# Mutating a minibinder against a bacterial acyl-CoA thioesterase

Target, a bacterial acyl-CoA thioesterase: MSDRITEQDILKDMDKYKHTTNAQVKFHEVDSFGVVHNIQYFYFLEWARTKYFEFIGMPLNHRTYTAENPIMTVRHVMDYFNPLYFTDYYDVLTRTKTIGNSSIVMENVIRMNSGKIAIKAEVTLVYMSDTDYRPTRLPDYMRNAIMMVEGDDLEIIESEPK

Starting design, a 70-residue minibinder: MTKKDALRIALDNGLSAYESPDGTLKVFLEFQPDGSIIATVEFWDVAAGLLLRLEIYNFFDRDEMEDFLN

The site comprised the target strand from T73 to Y80, the helical residues N38 and F42, and R4 in a loop near the N terminus. The binder's fourth strand, L51 to N58, lay alongside the target strand, paired with it through backbone hydrogen bonds.

All structures and binding effects here were computed, and none was tested experimentally. Each design was made from the baseline, the best design up to that point, and compared with it.

## 1. L52D

In the L52D design, predicted binding was weaker than in the baseline. Binder L52 had packed against target M1 and R4. Aspartate kept the hydrogen bonds to target R4 and Y80 and added a salt bridge to R4, but gave up the packing. Binder F43 and R53 also lost contact with target M1. An exposed salt bridge competes with water, and this one perhaps could not make up for losing a larger, uncharged side chain. The starting design remained the baseline.

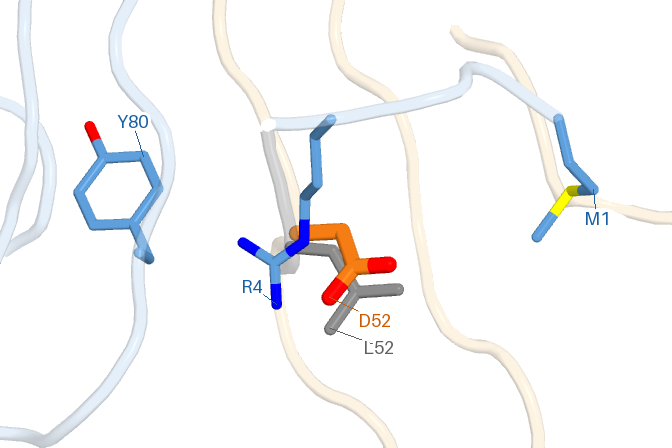
Binder L52D with target M1, R4 and Y80, showing the old side chain in gray, the new one in orange and target residues in blue. Here and below, any dashes link polar atoms that lie close in one sampled model; the text counts only contacts that most of the models share.

## 2. M1P

For M1P, at the binder's own N terminus, the prediction was a large improvement over the baseline. Neither methionine nor proline made steady contact with the target, and the only change elsewhere was that binder L54 stopped packing on target Y80. Proline restricts the backbone, so an indirect effect was possible, but the contacts did not explain the gain. M1P was carried forward.

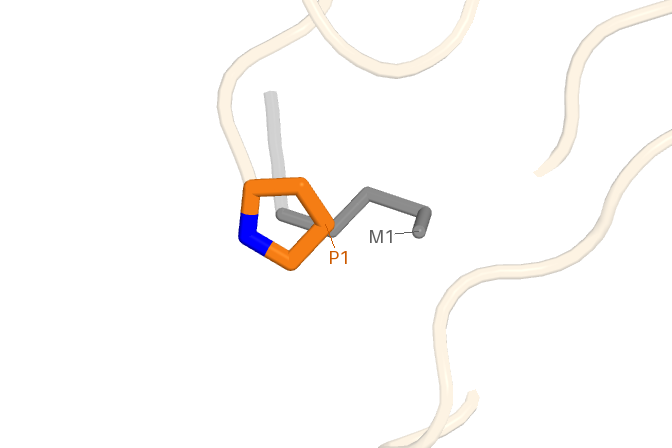
Binder M1P, with no target residue close enough to be drawn.

## 3. Y57F

By the model's reckoning, the Y57F design was a far weaker binder than the baseline. The mutation removed only a hydroxyl from the fourth strand, and the ring still packed on target R75. Farther along, binder L52 lost its backbone hydrogen bond to target R4. These small differences did not account for so large a drop. Y57 was kept.

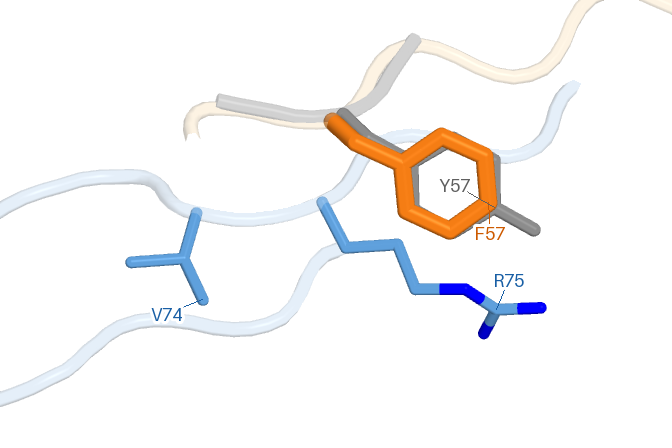
Binder Y57F with target V74 and R75.

## 4. L52I

L52I left predicted binding about where it was. Isoleucine preserved the packing on target M1 and the hydrogen bonds to target R4 and Y80. It no longer packed on R4, and binder R53 lost contact with target V77. Unlike aspartate, it retained leucine's size and nonpolar character, which may be why it was tolerated. The baseline did not change.

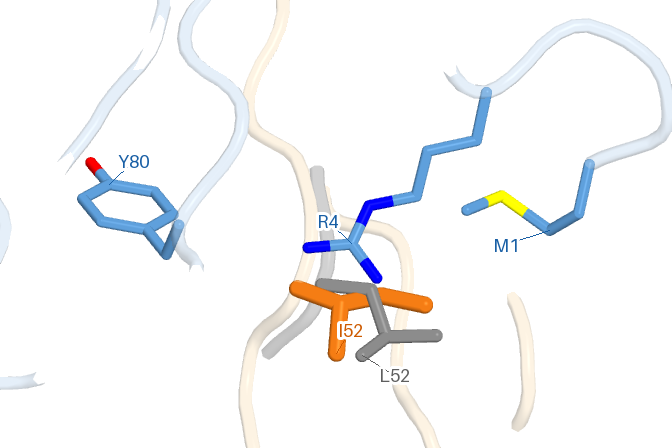
Binder L52I with target M1, R4 and Y80.

## 5. L51I, E55Y, F60L

With L51I, E55Y and F60L together, predicted binding fell sharply. In the baseline, binder L51 had packed on target N38 and Y80, E55 had rested on target V77, and the loop residue F60 had just grazed target Y133. The new design could not be placed reliably on the target, so its contacts were unknown and no single mutation could be blamed. All three were dropped.

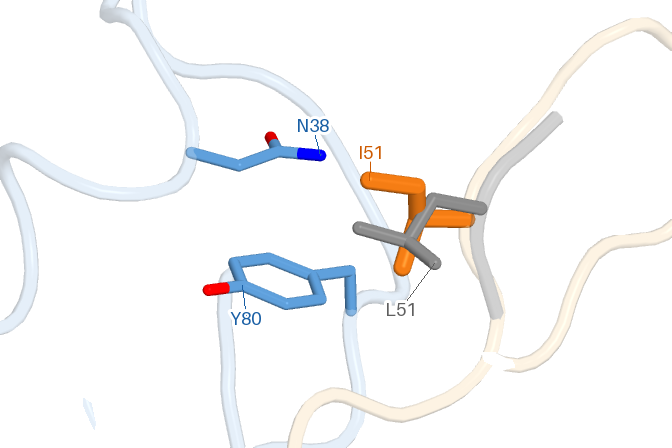
Binder L51I with target N38 and Y80.

## 6. R53L, I56W, F60V

The design with R53L, I56W and F60V appeared in the model to bind far less strongly than the baseline. Binder R53 had formed a salt bridge with target D79, and I56 had packed on target F42 and H76. Leucine could not supply the charge, and tryptophan may have been too bulky, while valine shortened a loop side chain that had little contact. No dependable complex emerged to test these ideas, and the baseline stood.

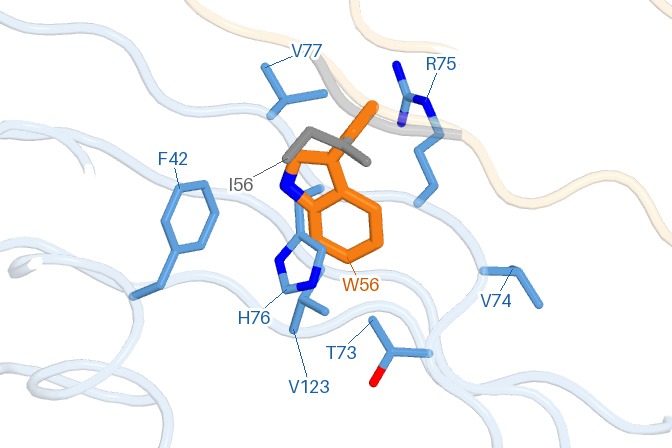
Binder I56W, laid onto the earlier design's pose, with target F42, T73 to V77 and V123.

## 7. L54Y, I56L, Y57F

In the design combining L54Y, I56L and Y57F, modeled binding was much weaker than in the baseline. Binder L54 and I56 had both packed on target F42, and Y57 on target R75. The binding arrangement became too uncertain to read. Y57F had been very costly alone, so the result said little about the other two mutations. None was kept.

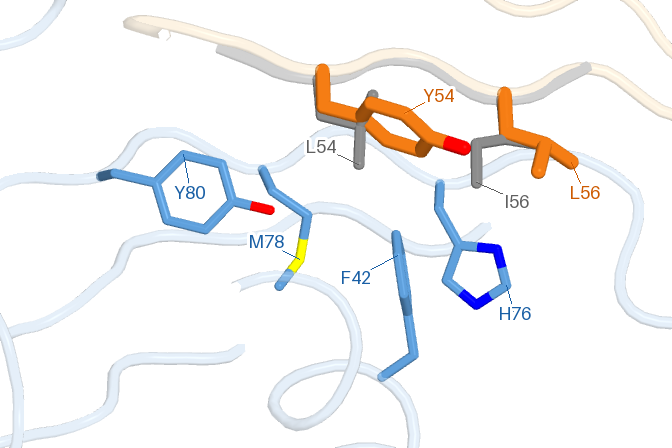
Binder L54Y and I56L with target F42, H76, M78 and Y80.

## 8. R53L

For R53L alone, the prediction was a severe weakening relative to the baseline. Arginine had packed on target M1, V77 and D79 and formed the salt bridge to D79, despite lying near the positive target R75. With leucine, the model found no convincing placement for the binder. This suggested that arginine's reach and charge outweighed any repulsion, and that R53L could have been enough to cause the drop in design 6. R53 stayed.

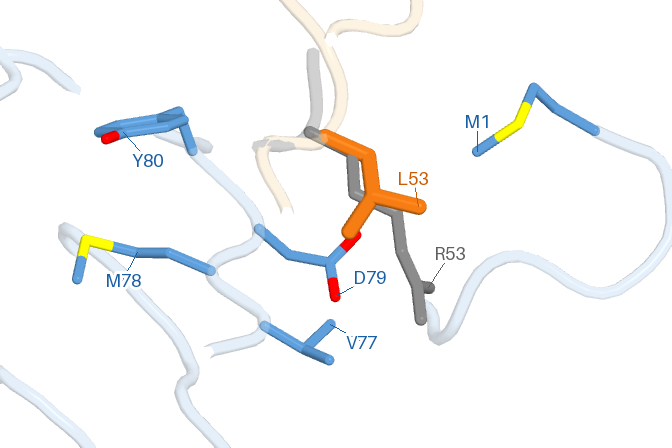
Binder R53L with target M1 and V77 to Y80.

## 9. F60Q

By the model's estimate, the F60Q design was a much poorer binder than the baseline. Phenylalanine had only brushed target Y133, whereas glutamine formed a hydrogen bond to its backbone. Binder L54 also regained its packing on target Y80. Since contacts were gained, they did not explain the loss, though the binder's loop may have needed a nonpolar side chain for its own structure. F60 was retained.

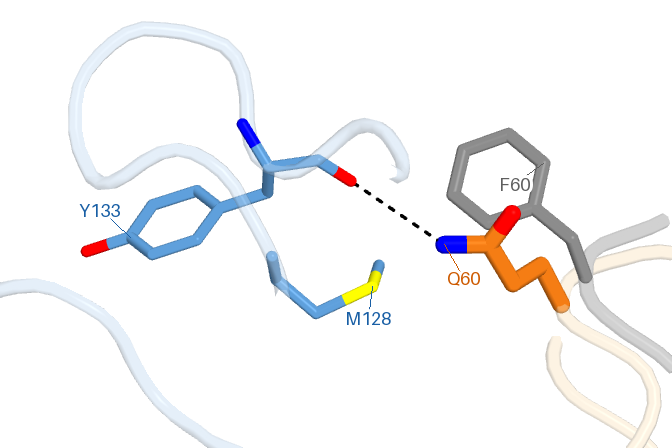
Binder F60Q with target M128 and Y133.

## 10. L51F, L52H, Y57Q

Together, L51F, L52H and Y57Q greatly reduced predicted binding. They replaced the binder side chains that had packed on target N38 and Y80, on M1 and R4, and on R75, respectively. Both ends of the paired strand changed at once, and the resulting complex was too uncertain to separate the effects. The baseline was unchanged.

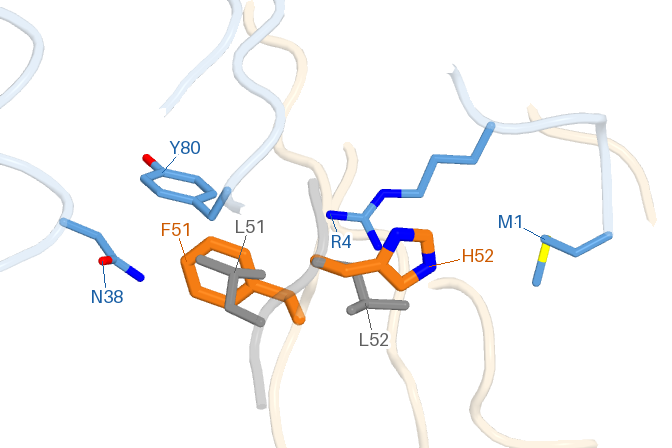
Binder L52H and L51F with target M1, R4, N38 and Y80.

## 11. F43Y, E55I, Y57I

With F43Y, E55I and Y57I, predicted binding stayed roughly level. Binder Y43, in the third strand, still packed on target M1, and I55 still packed on target V77. I57 made only glancing contact with target V74 and R75. Binder R53 no longer sat close to R75 or packed on target D79, but kept its salt bridge.

In this combination, neither the charge of E55 nor the ring and hydroxyl of Y57 appeared essential, which left the Y57F result unexplained. The mutations were not adopted.

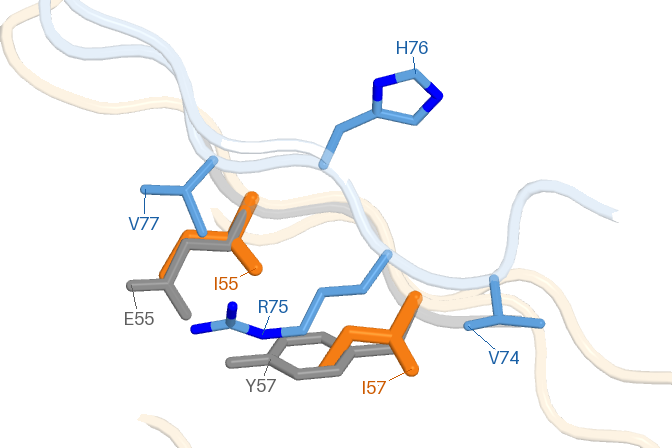
Binder E55I and Y57I with target V74 to V77.

## 12. R53K, E55V, F60Y

The design carrying R53K, E55V and F60Y was predicted to bind far less strongly than the baseline. Lysine still packed on target M1, V77 and D79, but the salt bridge was gone. Binder V55 kept the contact with target V77, and Y60 packed on target M72 and M128. Elsewhere, binder L54 gained packing on target Y80 and N58 lost packing on target V74.

The missing salt bridge was a plausible cause, consistent with R53L, although lysine was never tried alone. The design was discarded.

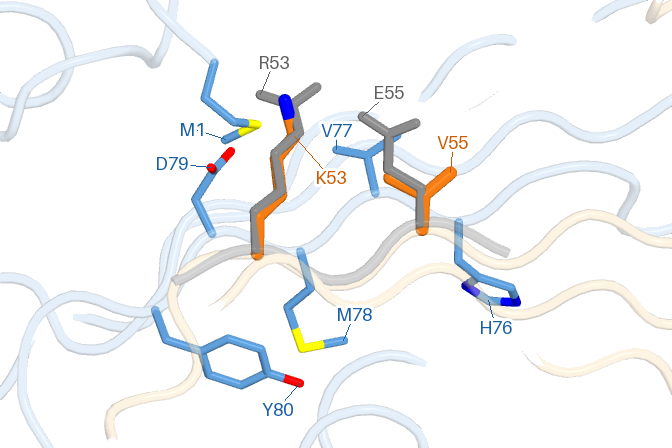
Binder R53K and E55V with target M1 and H76 to Y80.

## 13. A17S, L52Y, L54T

In the design with A17S, L52Y and L54T, predicted binding was stronger than in the baseline. Binder position 17, in the first strand, had no steady target contact before or after. Y52 packed on target R4 and kept the backbone pairing with target Y80, while losing the hydrogen bond to R4. T54 gave up leucine's packing on target F42, but both packed on and hydrogen-bonded to Y80, and remained paired with target M78.

Binder D45 gained packing and a salt bridge with R4, while binder positions 43, 52 and 53 all lost contact with target M1. Threonine suits a strand and offers a hydroxyl, and tyrosine offers a broad surface for an arginine to lie against. Either may have helped, but no mutation was isolated. All three joined M1P in the new baseline.

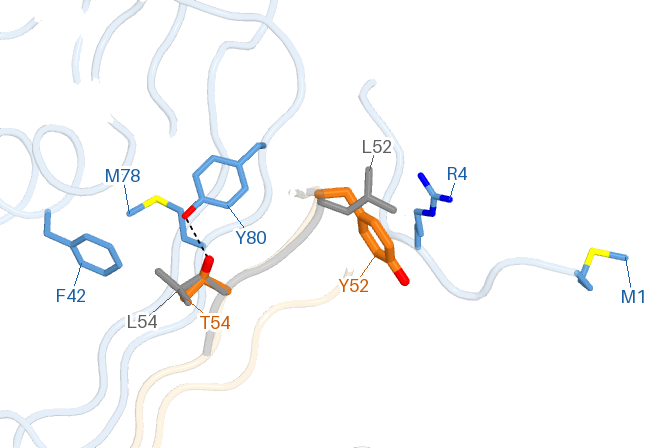
Binder L52Y and L54T with target M1, R4, F42, M78 and Y80.

## 14. I56N

For I56N, the predicted result was weaker binding than the baseline. Asparagine preserved the backbone pairing with target H76 but lost isoleucine's packing on target F42 and H76. A polar amide probably suited these rings less well than a branched hydrocarbon, and asparagine is also less favorable in strands. I56 was kept.

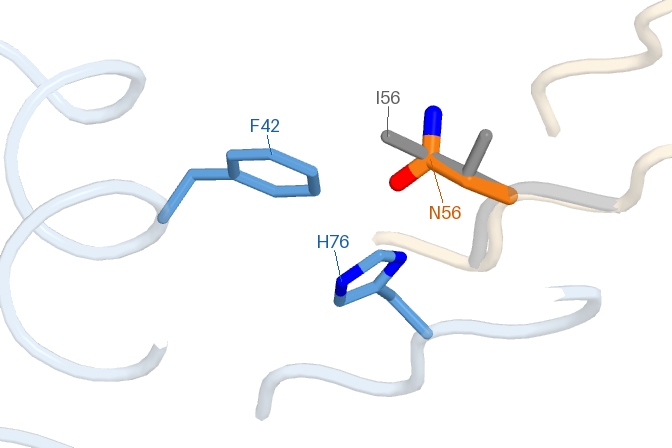
Binder I56N with target F42 and H76.

## 15. L51Q

By the model's reckoning, the L51Q design was about as good a binder as the baseline. Glutamine packed on target Y80, as leucine had, and added a hydrogen bond to target N38. Binder K3 also ceased to lie near the like-charged target R75. The new bond may simply have replaced bonds to water, yielding no net benefit. L51 stayed.

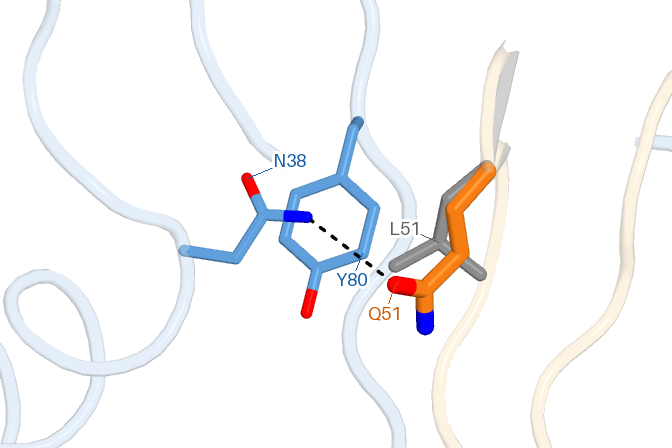
Binder L51Q with target N38 and Y80.

## 16. F60L

F60L left predicted binding essentially as it was. In this baseline, binder F60 had no steady target contact, and leucine only skimmed target M128 and Y133. Beside the F60Q result, this hinted that a sizable nonpolar residue mattered more here than target contact, although the two were tested on different baselines. The mutation was not carried forward.

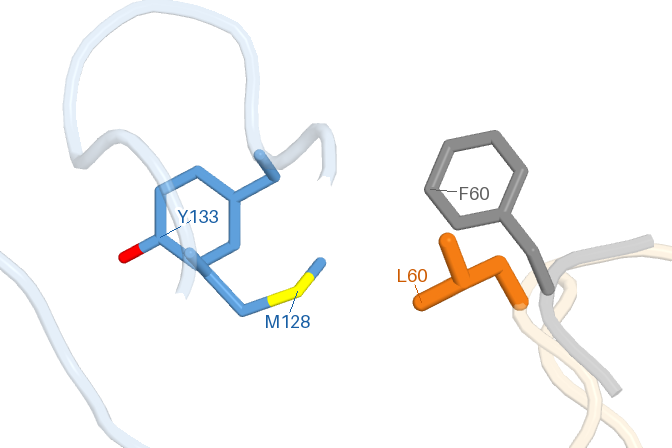
Binder F60L with target M128 and Y133.

## 17. L51M, T54V, I56F

With L51M, T54V and I56F, predicted binding went down. Binder M51 still packed on target Y80, and F56 retained the contacts with target F42 and H76. V54 packed on target M78 and Y80 but, lacking threonine's hydroxyl, lost the hydrogen bond to Y80. That loss may have contributed, though a poorer fit of either other side chain could not be excluded. The baseline stood.

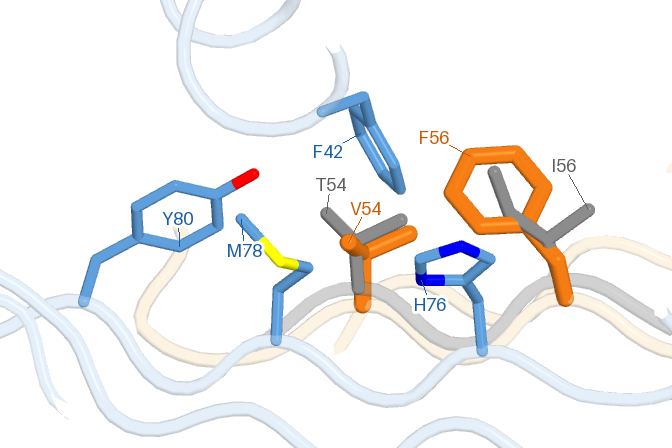
Binder T54V and I56F with target F42, H76, M78 and Y80.

## The final design and what the target favored

The best was design 13, carrying M1P, A17S, L52Y and L54T. Its interface was modeled with confidence, and it was predicted to bind far better than the starting design.

Final sequence: PTKKDALRIALDNGLSSYESPDGTLKVFLEFQPDGSIIATVEFWDVAAGLLYRTEIYNFFDRDEMEDFLN

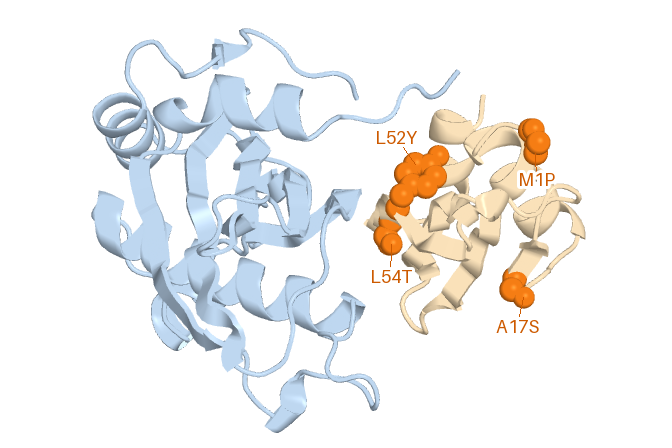
The whole final complex, with the target in pale blue, the binder in pale orange and side chains that differ from the start as orange spheres.

The predictions favored a binder strand paired with the target's, with binder positions 52, 54, 56 and 58 bonding to the backbones of target Y80, M78, H76 and V74. The clearest side-chain preferences were arginine at binder 53, reaching target D79, and isoleucine at 56, against target F42 and H76. The best combination also placed tyrosine at 52 and aspartate at 45 against target R4, and threonine at 54 against target Y80. Proline at binder position 1 was strongly favored for reasons the contacts did not reveal.

Binder position 51 accepted leucine or glutamine, 55 tolerated isoleucine in one combination, and 60 accepted phenylalanine or leucine. The predictions argued against aspartate at 52, leucine at 53, asparagine at 56, phenylalanine at 57 and glutamine at 60. They did not reward every added hydrogen bond or salt bridge, and favored preserving the existing packing at 56 and the charge pair between binder R53 and target D79.